Notebook: a 69-residue minibinder against a DUF2147 domain-containing protein from Oleispira

Target sequence: MKFIHTVALLFGFMFSFFLANTAHAQDPALGSWHTVDDDTGEIKSLVVLSLAEDGTMVGIIKKVLKKDAASDLCDQCEGDKKDQPIEGMQFIWGVERTGKGEWENGQILDPESGTVYTSNITISDDPNELEVRGYVGISLFGRSQTWQRIEVK
Starting binder sequence: SGEYTEEELKVMRSIEKAKRMLRKQEARAAAEGGEESSSGSYSFINNPIAFLREMIAGNEAYLAELLAQ

In silico complex, binder last:
């Protein structure tokens, strides 16, 4: 029986790459969420948080689920949002990423009052929960809601 | 003395913003018969008048601490 003494050189070299590019596309704060009233626990709307071209987070109100509003228009809003439909509105913008699932110093519009607050948005220890904080000035005096992740096909 | 730090100026501007927001909400409530907003389908902050008053008071106290340094 002839023995083949070919030593195979393994190019076991190769697989050094390439995890650097996935962080923003997979940030756990992005995606679809139910907004939840912090006093009652009621689910109010479906929102989508996504990445703008400048790397900031934006958010849109995709669907209103609690149907008790007197108007479907942003009639207390100012500027370009005044009297515009609330469904489909961009109500979160300019939120800056400070870490994985940590976003700060953005703007959040309350469509009911027309008031714009500063917002920080942070994934909780439970990745299906999102803390959304609104404030003016220092965040210590702000208020937070906890939003619930949903999977949208 | 006579110059404010960047942080003091930021807090001062934030208080002025909150005061303008509060005046707008107070004017709206007065036109609607003095009723405060309750939770609605679009609200992010329930009872914005009470919230804004609390934020103004807290930020004013914080500003006073900064100025006393």
């Amino acid at each position: 029986m002839k023995f083949i003494h070919t030593v195979a050189l393994l190019f076991g070299f190769m697989f050094s790459f390439f995890l650097a590019n996935t962080a923003h596309a997979q940030d756990p704060a992005l995606g679809s969420w139910h907004t939840v009233d912090d006093d009652t626990g009621e689910i109010k709307s479906l929102v989508v948080l996504s990445l703008a071209e400048d790397g900031t987070m934006v958010g849109i109100i995709k669907k209103v689920l609690k149907k008790d509003a007197a108007s479907d228009l942003c009639d207390q809003c100012e500027g370009d949002k005044k009297d515009q439909p609330i469904e489909g509105m961009q109500f979160i913008w300019g939120v800056e990423r400070t870490g994985k699932g940590e976003w700060e110093n953005g703007q959040i519009l309350d469509p009911e009052s027309g008031t714009v607050y500063t917002s920080n948005i942070t994934i909780s220890d439970d990745p299906n929960e999102l803390e959304v904080r609104g404030y003016v000035g220092i965040s210590l005096f702000g208020r937070s809601q906890t939003w619930q992740r949903i999977e949208v096909k | 003395s006579g110059e404010y730090t960047e942080e003091e100026l930021k807090v001062m501007r934030s208080i002025e913003k909150a005061k303008r927001m509060l005046r707008k909400q107070e004017a709206r409530a007065a036109a609607e018969g003095g009723e405060e907003s309750s939770s609605g389908s679009y609200s992010f902050i329930n009872n914005p008048i009470a919230f804004l008053r609390e934020m103004i008071a807290g930020n004013e106290a914080y500003l006073a601490e900064l100025l006393a340094q």

The target is a DUF2147 domain-containing protein from Oleispira, possibly one domain of a longer chain. Everything below, structures and outcomes alike, is computed from predicted complexes judged at their interface; nothing is measured.

The site on the target combines strand residues (among them K44, D110, T115, Y117, V132, G134 and R143) with loops that carry D37, D39, E78, E112, V136 and F141. It is a mixed surface, with greasy patches set among acidic and basic side chains. In the starting model, the binder's helix 1 lies along target residues Q76, E78, S113, T115 and V136. The binder's loop, residues 39 to 46, threads past K44, D68 and D110 and places F44 among I108, Y117, V132 and G134. Helix 2 covers Y117, V136, F141 and R143. Each candidate below is compared with the parent sequence, meaning the best design so far.

1. The substitutions are M21Q and G40S. In helix 1, M21 packs against the target's T115, Y117 and V136; in the loop, G40 offers only a backbone H-bond to K44. The candidate scores above the parent sequence, and both substitutions are carried forward. Q21 now H-bonds to T115 and still packs on it, while S40 keeps the backbone bond and adds an H-bond to E112. A likely reason is that polar side chains find polar partners here, though the pair doesn't show which substitution matters more.

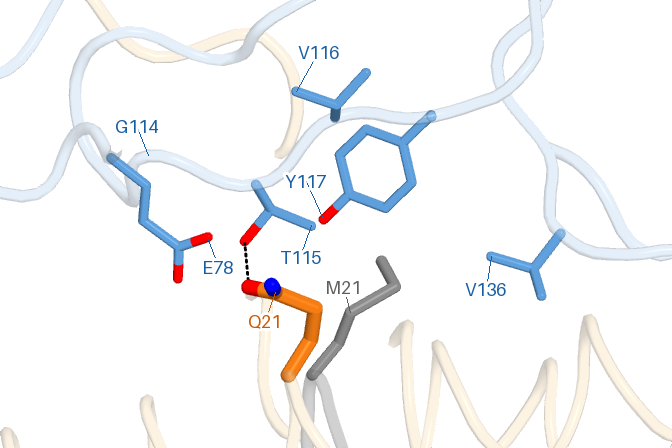
Close-up of M21Q with target residues E78, G114, T115, V116, Y117 and V136; the old side chain is gray, the new one orange and the target's residues blue. These views use one predicted model apiece and draw its polar contacts as dashes; the text counts only contacts that most of the models share.

2. F44H and I45Q change neighbours in the loop. F44 packs among I108, D110, Y117, V132, G134 and Q145 and makes backbone H-bonds to D110 and Q145; I45 has a backbone H-bond to D110 and packs on Y117. The predicted effect is strongly negative, and the parent sequence stays. H44 sits loosely near D37, D39, T40 and K44, away from the old pocket, and Q45 rests on D39. Histidine is smaller and more polar than phenylalanine, which probably suits this greasy pocket poorly.

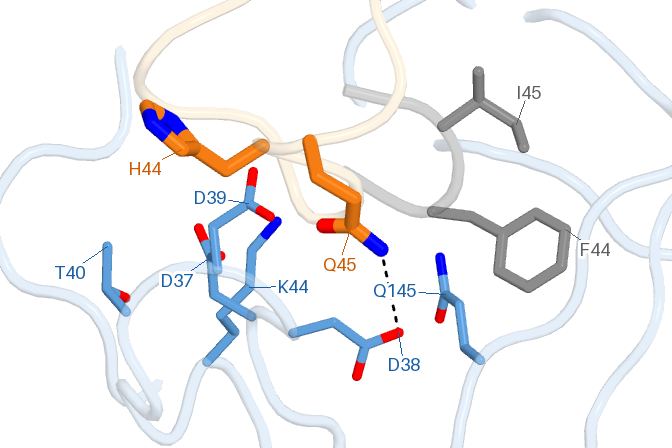
Close-up of F44H and I45Q, with the old binder laid onto the new pose, and target residues D37, D38, D39, T40, K44 and Q145.

3. Next come A18L in helix 1 and E54Q in helix 2. A18 packs on V136, and E54 forms a salt bridge with R143. This candidate scores far below the parent sequence, which is retained. L18 still packs on V136, but Q54 has only a marginal contact with F141, and M55 moves off V136 and G142 onto Y117. Glutamine has no charge to pair with R143, a plausible part of the loss; the added bulk at 18 can't be ruled out.

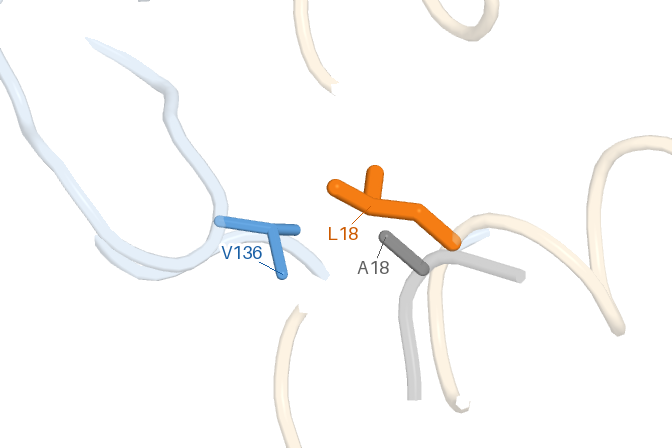
Close-up of A18L with target residue V136.

4. K24L and I45H are tried together. K24 H-bonds to the backbone of Q76 and pairs with E78 in a salt bridge; I45 holds D110 through its backbone and packs on Y117. The score is level with the parent sequence, so nothing is carried forward. L24 lies only loosely near E78, while H45 packs on R143 and H-bonds to it. The new contact at 45 may offset the lost charge pair at 24, but the pair of substitutions leaves that open.

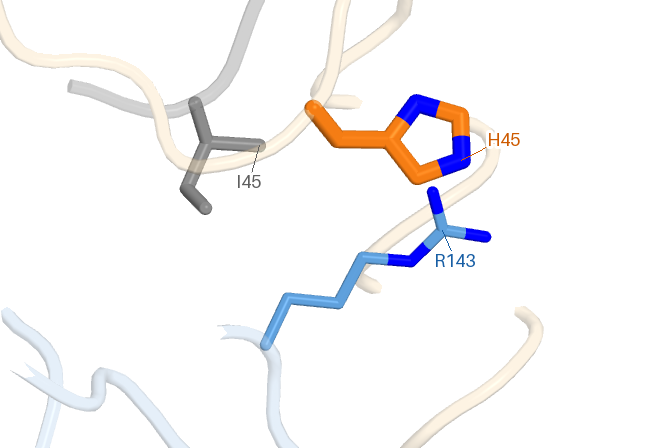
Close-up of I45H, with the old binder laid onto the new pose, and target residue R143.

5. R28Q and E54F both replace charged residues. R28 packs on Q76, H-bonds to the backbone of E112 and forms a salt bridge with E112's side chain; E54 has its salt bridge with R143. The candidate scores below the parent sequence, which remains in place. Q28 keeps only the packing on Q76, and F54 packs on F141 instead of pairing with R143. The likely cost is the loss of charge pairing, at one position or both.

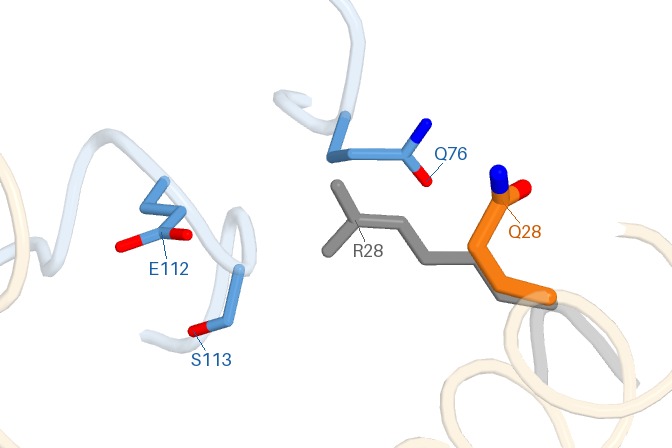
Close-up of R28Q with target residues Q76, E112 and S113.

6. Here K24M and R28T alter two basic residues of helix 1: K24, bound to Q76's backbone and to E78, and R28, bound to E112 and packed on Q76. The predicted effect is negative, and large; the parent sequence is unchanged. M24 packs on E78 without a charge to offer it, and T28 is left with a slight contact to Q76. Removing both positive charges beside acidic E78 and E112 probably explains much of the drop.

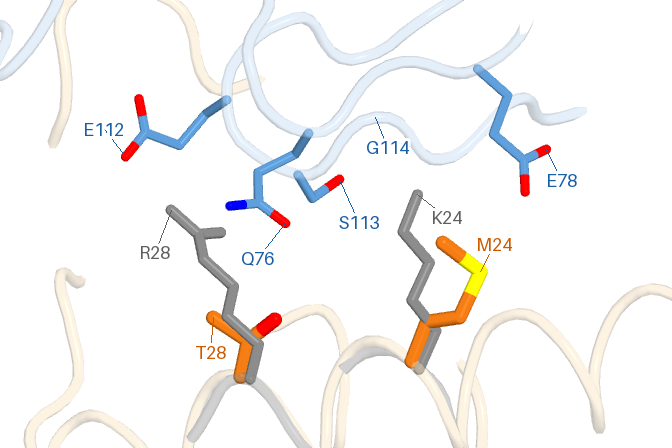
Close-up of R28T and K24M with target residues Q76, E78, E112, S113 and G114.

7. The substitutions are A18G and F51Y. A18 packs on V136; F51, in helix 2, packs on Y117, G142 and R143. The result scores below the parent sequence, and neither substitution is kept. G18 has little left to touch V136 with, whereas Y51 keeps all of F51's packing and adds an H-bond to the backbone of F141. Since the contacts at 51 look intact, the loss may come from glycine, which tends to loosen a helix, but this pair can't prove it.

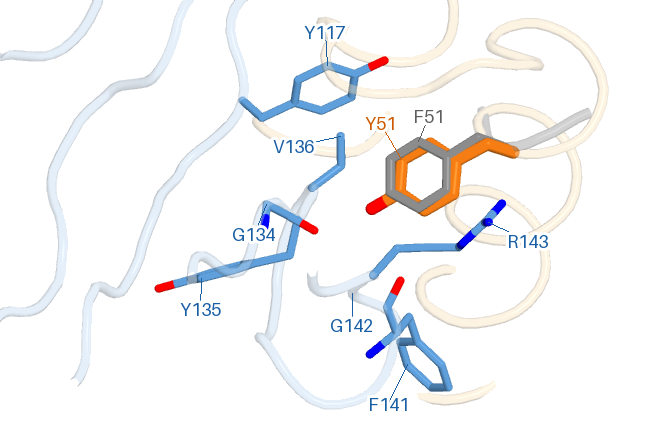
Close-up of F51Y with target residues Y117, G134, Y135, V136, F141, G142 and R143.

8. F51Y returns, this time beside Y42K. Y42 packs across V64, A69, D72, I86, P111 and E112 and H-bonds to D72; F51 is as before. The candidate is on a par with the parent sequence, which therefore stands. K42 packs on A70, I86, P111 and E112, H-bonds to the backbones of S71 and L73, and forms a salt bridge with D75. Y51 packs only on R143. Lysine's charge suits an acidic neighbour such as D75, which may make up for the lost aromatic packing.

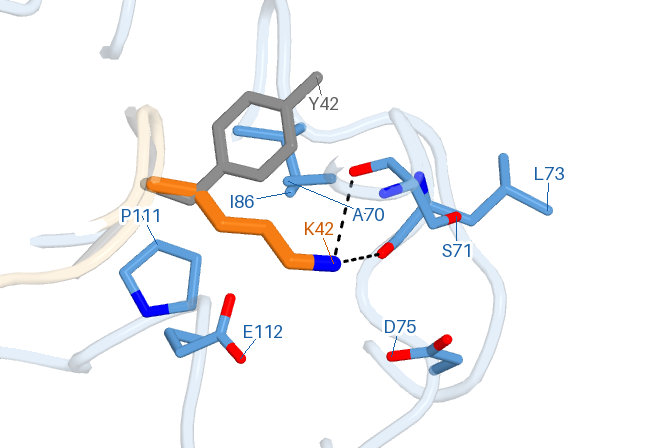
Close-up of Y42K with target residues A70, S71, L73, D75, I86, P111 and E112.

9. V11A and F44L follow. V11 has no steady contact with the target, and F44 fills the pocket described above. The predicted effect is negative, and the parent sequence carries on. A11 is equally without contact. L44 keeps its backbone H-bonds to D110 and Q145 and packs on F91, I108 and D110, but no longer on Y117, V132 or G134. Leucine, smaller and without an aromatic ring, probably fills the pocket less well.

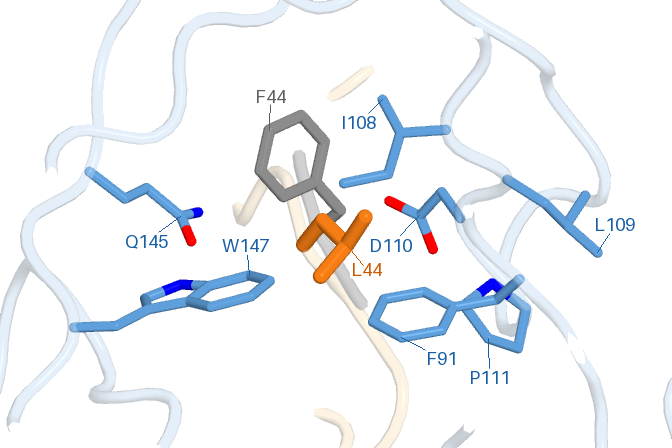
Close-up of F44L with target residues F91, I108, L109, D110, P111, Q145 and W147.

10. K24N is paired with F44W. K24 still bridges to E78 and holds Q76's backbone, and F44 still occupies its pocket. The candidate scores far below the parent sequence, and both substitutions are dropped. N24 H-bonds to E78. W44 keeps the backbone bonds to D110 and Q145 and packs on D110, Y117, V132, R133, G134 and Q145, but not on I108, while I45 loses its backbone bond to D110. Tryptophan may simply be too large for this spot, though the change at 24 could contribute.

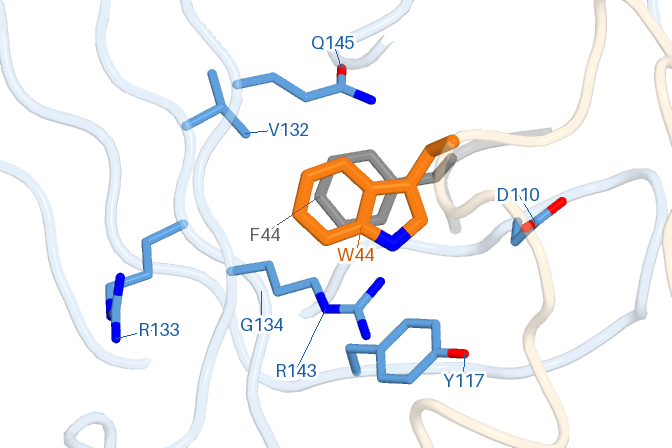
Close-up of F44W with target residues D110, Y117, V132, R133, G134, R143 and Q145.

11. R28Y and S43Q come together. R28 has its packing on Q76 and its bonds to E112; S43 H-bonds to K44 through both backbone and side chain and packs on E112. The predicted effect is strongly negative, so the parent sequence holds. Y28 packs on Q76 alone. Q43 keeps the backbone bond and the packing on E112 but loses the side-chain bond to K44. Tyrosine has no positive charge for E112, the likeliest single cause, though position 43 isn't cleared.

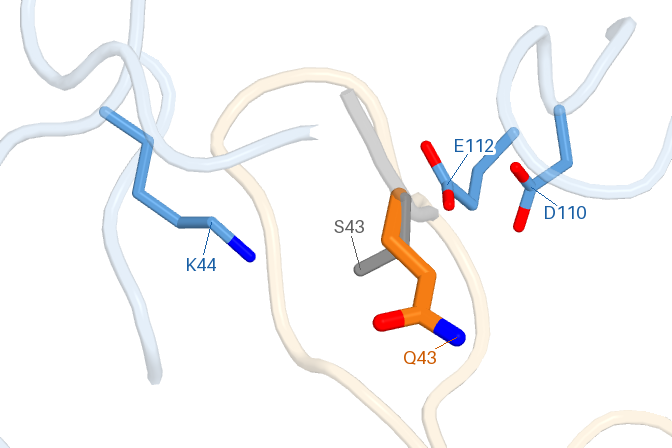
Close-up of S43Q with target residues K44, D110 and E112.

12. S43G and I45F alter the same loop. S43 has its bonds to K44, and I45 its backbone bond to D110 and its packing on Y117. The score barely differs from that of the parent sequence, and neither substitution is adopted. G43 keeps only the backbone bond to K44. F45 retains the bond to D110 and packs on Y117, G134 and R143, while F44 shifts toward T35, F91 and L109 and away from Y117. Broader packing from the larger ring at 45 may balance what glycine gives up.

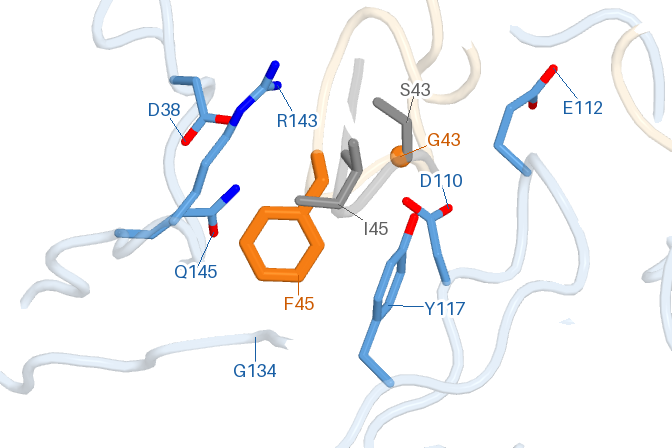
Close-up of I45F and S43G with target residues D38, D110, E112, Y117, G134, R143 and Q145.

13. The substitutions are S39H in the loop and M55V in helix 2. S39 H-bonds to D37; M55 packs on Y135, V136, F141 and G142. The candidate scores above the parent sequence, and both substitutions are carried forward. H39 keeps the bond to D37 and packs on D39. V55 packs on V136 and F141, and its neighbours N59 and Y62 now pack on F141 too. A compact, nonpolar side chain seems to suit this patch, but the gain can't be divided between the two positions.

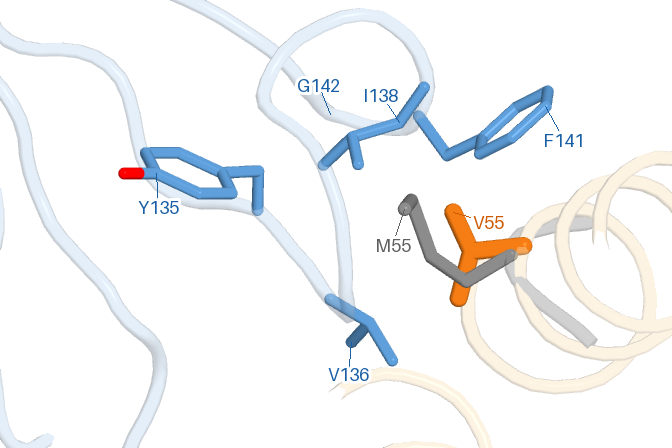
Close-up of M55V with target residues Y135, V136, I138, F141 and G142.

14. R20D and V55K are made on the updated parent. R20 forms a salt bridge with E78, and V55 packs on V136 and F141. This scores far below the parent sequence, which is kept. The model doesn't settle on a trustworthy placement, so no new contacts can be read. Both substitutions clash with their old surroundings on paper: aspartate would face acidic E78, and lysine would bring a charge to a greasy patch.

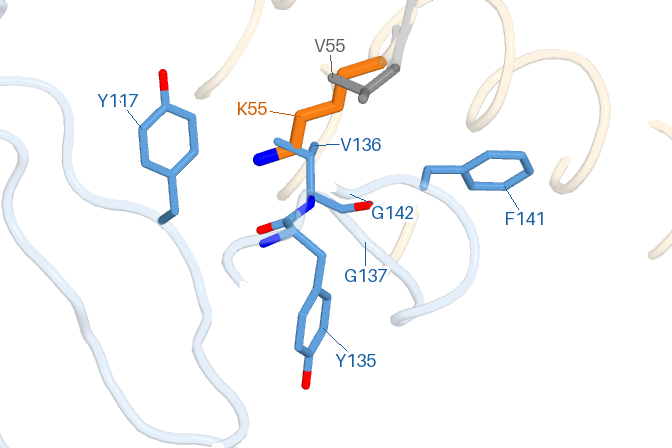
Close-up of V55K, with the variant laid onto the earlier design's pose, and target residues Y117, Y135, V136, G137, F141 and G142.

15. S14W and N59V act on the two helices. S14 comes only slightly into contact with V136 and G137; N59 H-bonds to the backbone of V136 and packs on V136 and F141. The predicted effect is negative by a wide margin, and the parent sequence stays. Again the binder's position is too uncertain to describe contacts. Valine's side chain can't replace the H-bond N59 made, and tryptophan is a large addition at 14; either could be to blame.

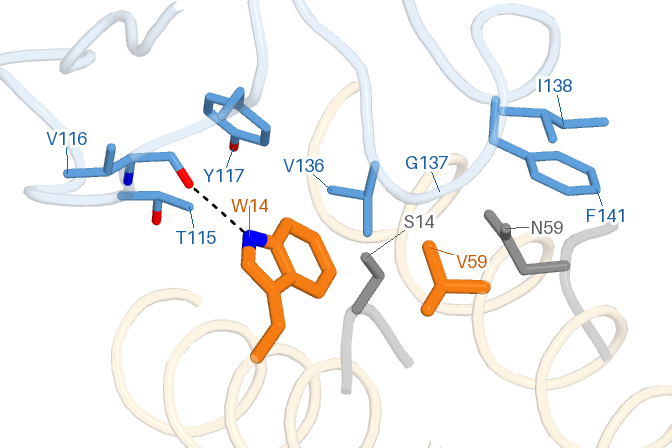
Close-up of N59V and S14W with target residues T115, V116, Y117, V136, G137, I138 and F141.

16. F51K and Y62S both fall in helix 2. F51 packs on Y117, G142 and R143, and Y62 on I138 and F141. The candidate scores far below the parent sequence, and neither substitution is carried forward. Once more the predicted pose is unreliable, leaving no contacts to compare. Both substitutions give up an aromatic ring, and lysine would also put a positive charge near R143, so a loss of packing is a reasonable inference.

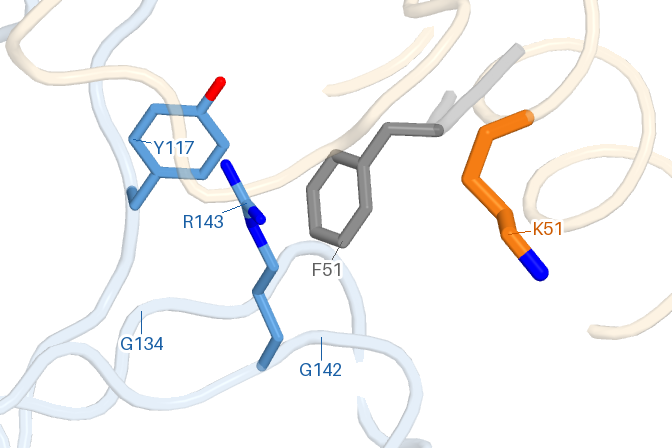
Close-up of F51K with target residues Y117, G134, G142 and R143.

The best design overall is the parent sequence left by candidate 13. It carries M21Q, G40S, S39H and M55V, scores far above the starting design, and has a confidently predicted interface.

Final binder sequence: SGEYTEEELKVMRSIEKAKRQLRKQEARAAAEGGEESSHSSYSFINNPIAFLREVIAGNEAYLAELLAQ

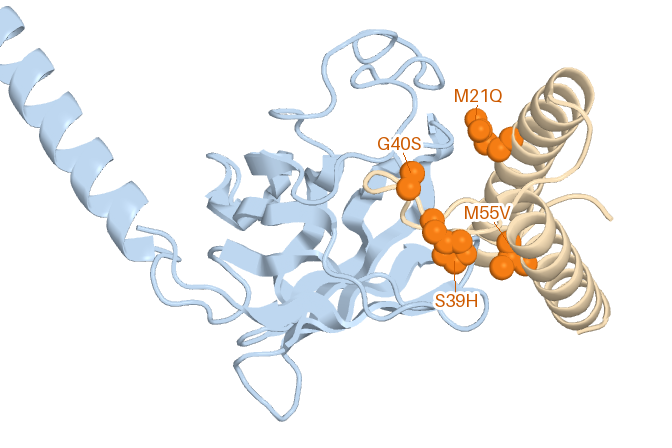
The whole final complex, with the target pale blue, the binder pale orange, and the side chains that differ from the start as orange spheres.

What this target wants from a binder, as far as the predictions go, is a loop anchored by an aromatic residue and flanked by helices with well-placed charges. At position 44 they favor phenylalanine: histidine, leucine and tryptophan all score lower, though each arrives with a partner. Position 45 is more forgiving, since histidine and phenylalanine both appear in candidates level with the parent.

On helix 1, arginine at 28 is favored beside E112, as glutamine, threonine and tyrosine all accompany losses. Lysine at 24 suits E78, but less strictly: leucine there is part of a level result, while methionine and asparagine appear in poor ones. Small alanine at 18 looks preferable to both leucine and glycine. Glutamine at 21 and serine at 40 belong to an improved pair, with polar partners in T115 and E112.

On helix 2, glutamate at 54 is favored opposite R143, and a compact nonpolar residue at 55 against V136 and F141. Position 51 wants an aromatic ring; tyrosine gives mixed results there, and lysine a poor one. Asparagine at 59 and tyrosine at 62 also look worth keeping, each on the evidence of a single paired test. In the loop, position 42 accepts tyrosine or lysine, and histidine at 39 keeps the link to D37.

The predictions advise against losing the charges that face E112 and R143, placing a negative charge near E78, or putting a lysine into the patch around V136 and F141. Because every candidate changes two positions at once, these remain leanings to test, not settled rules.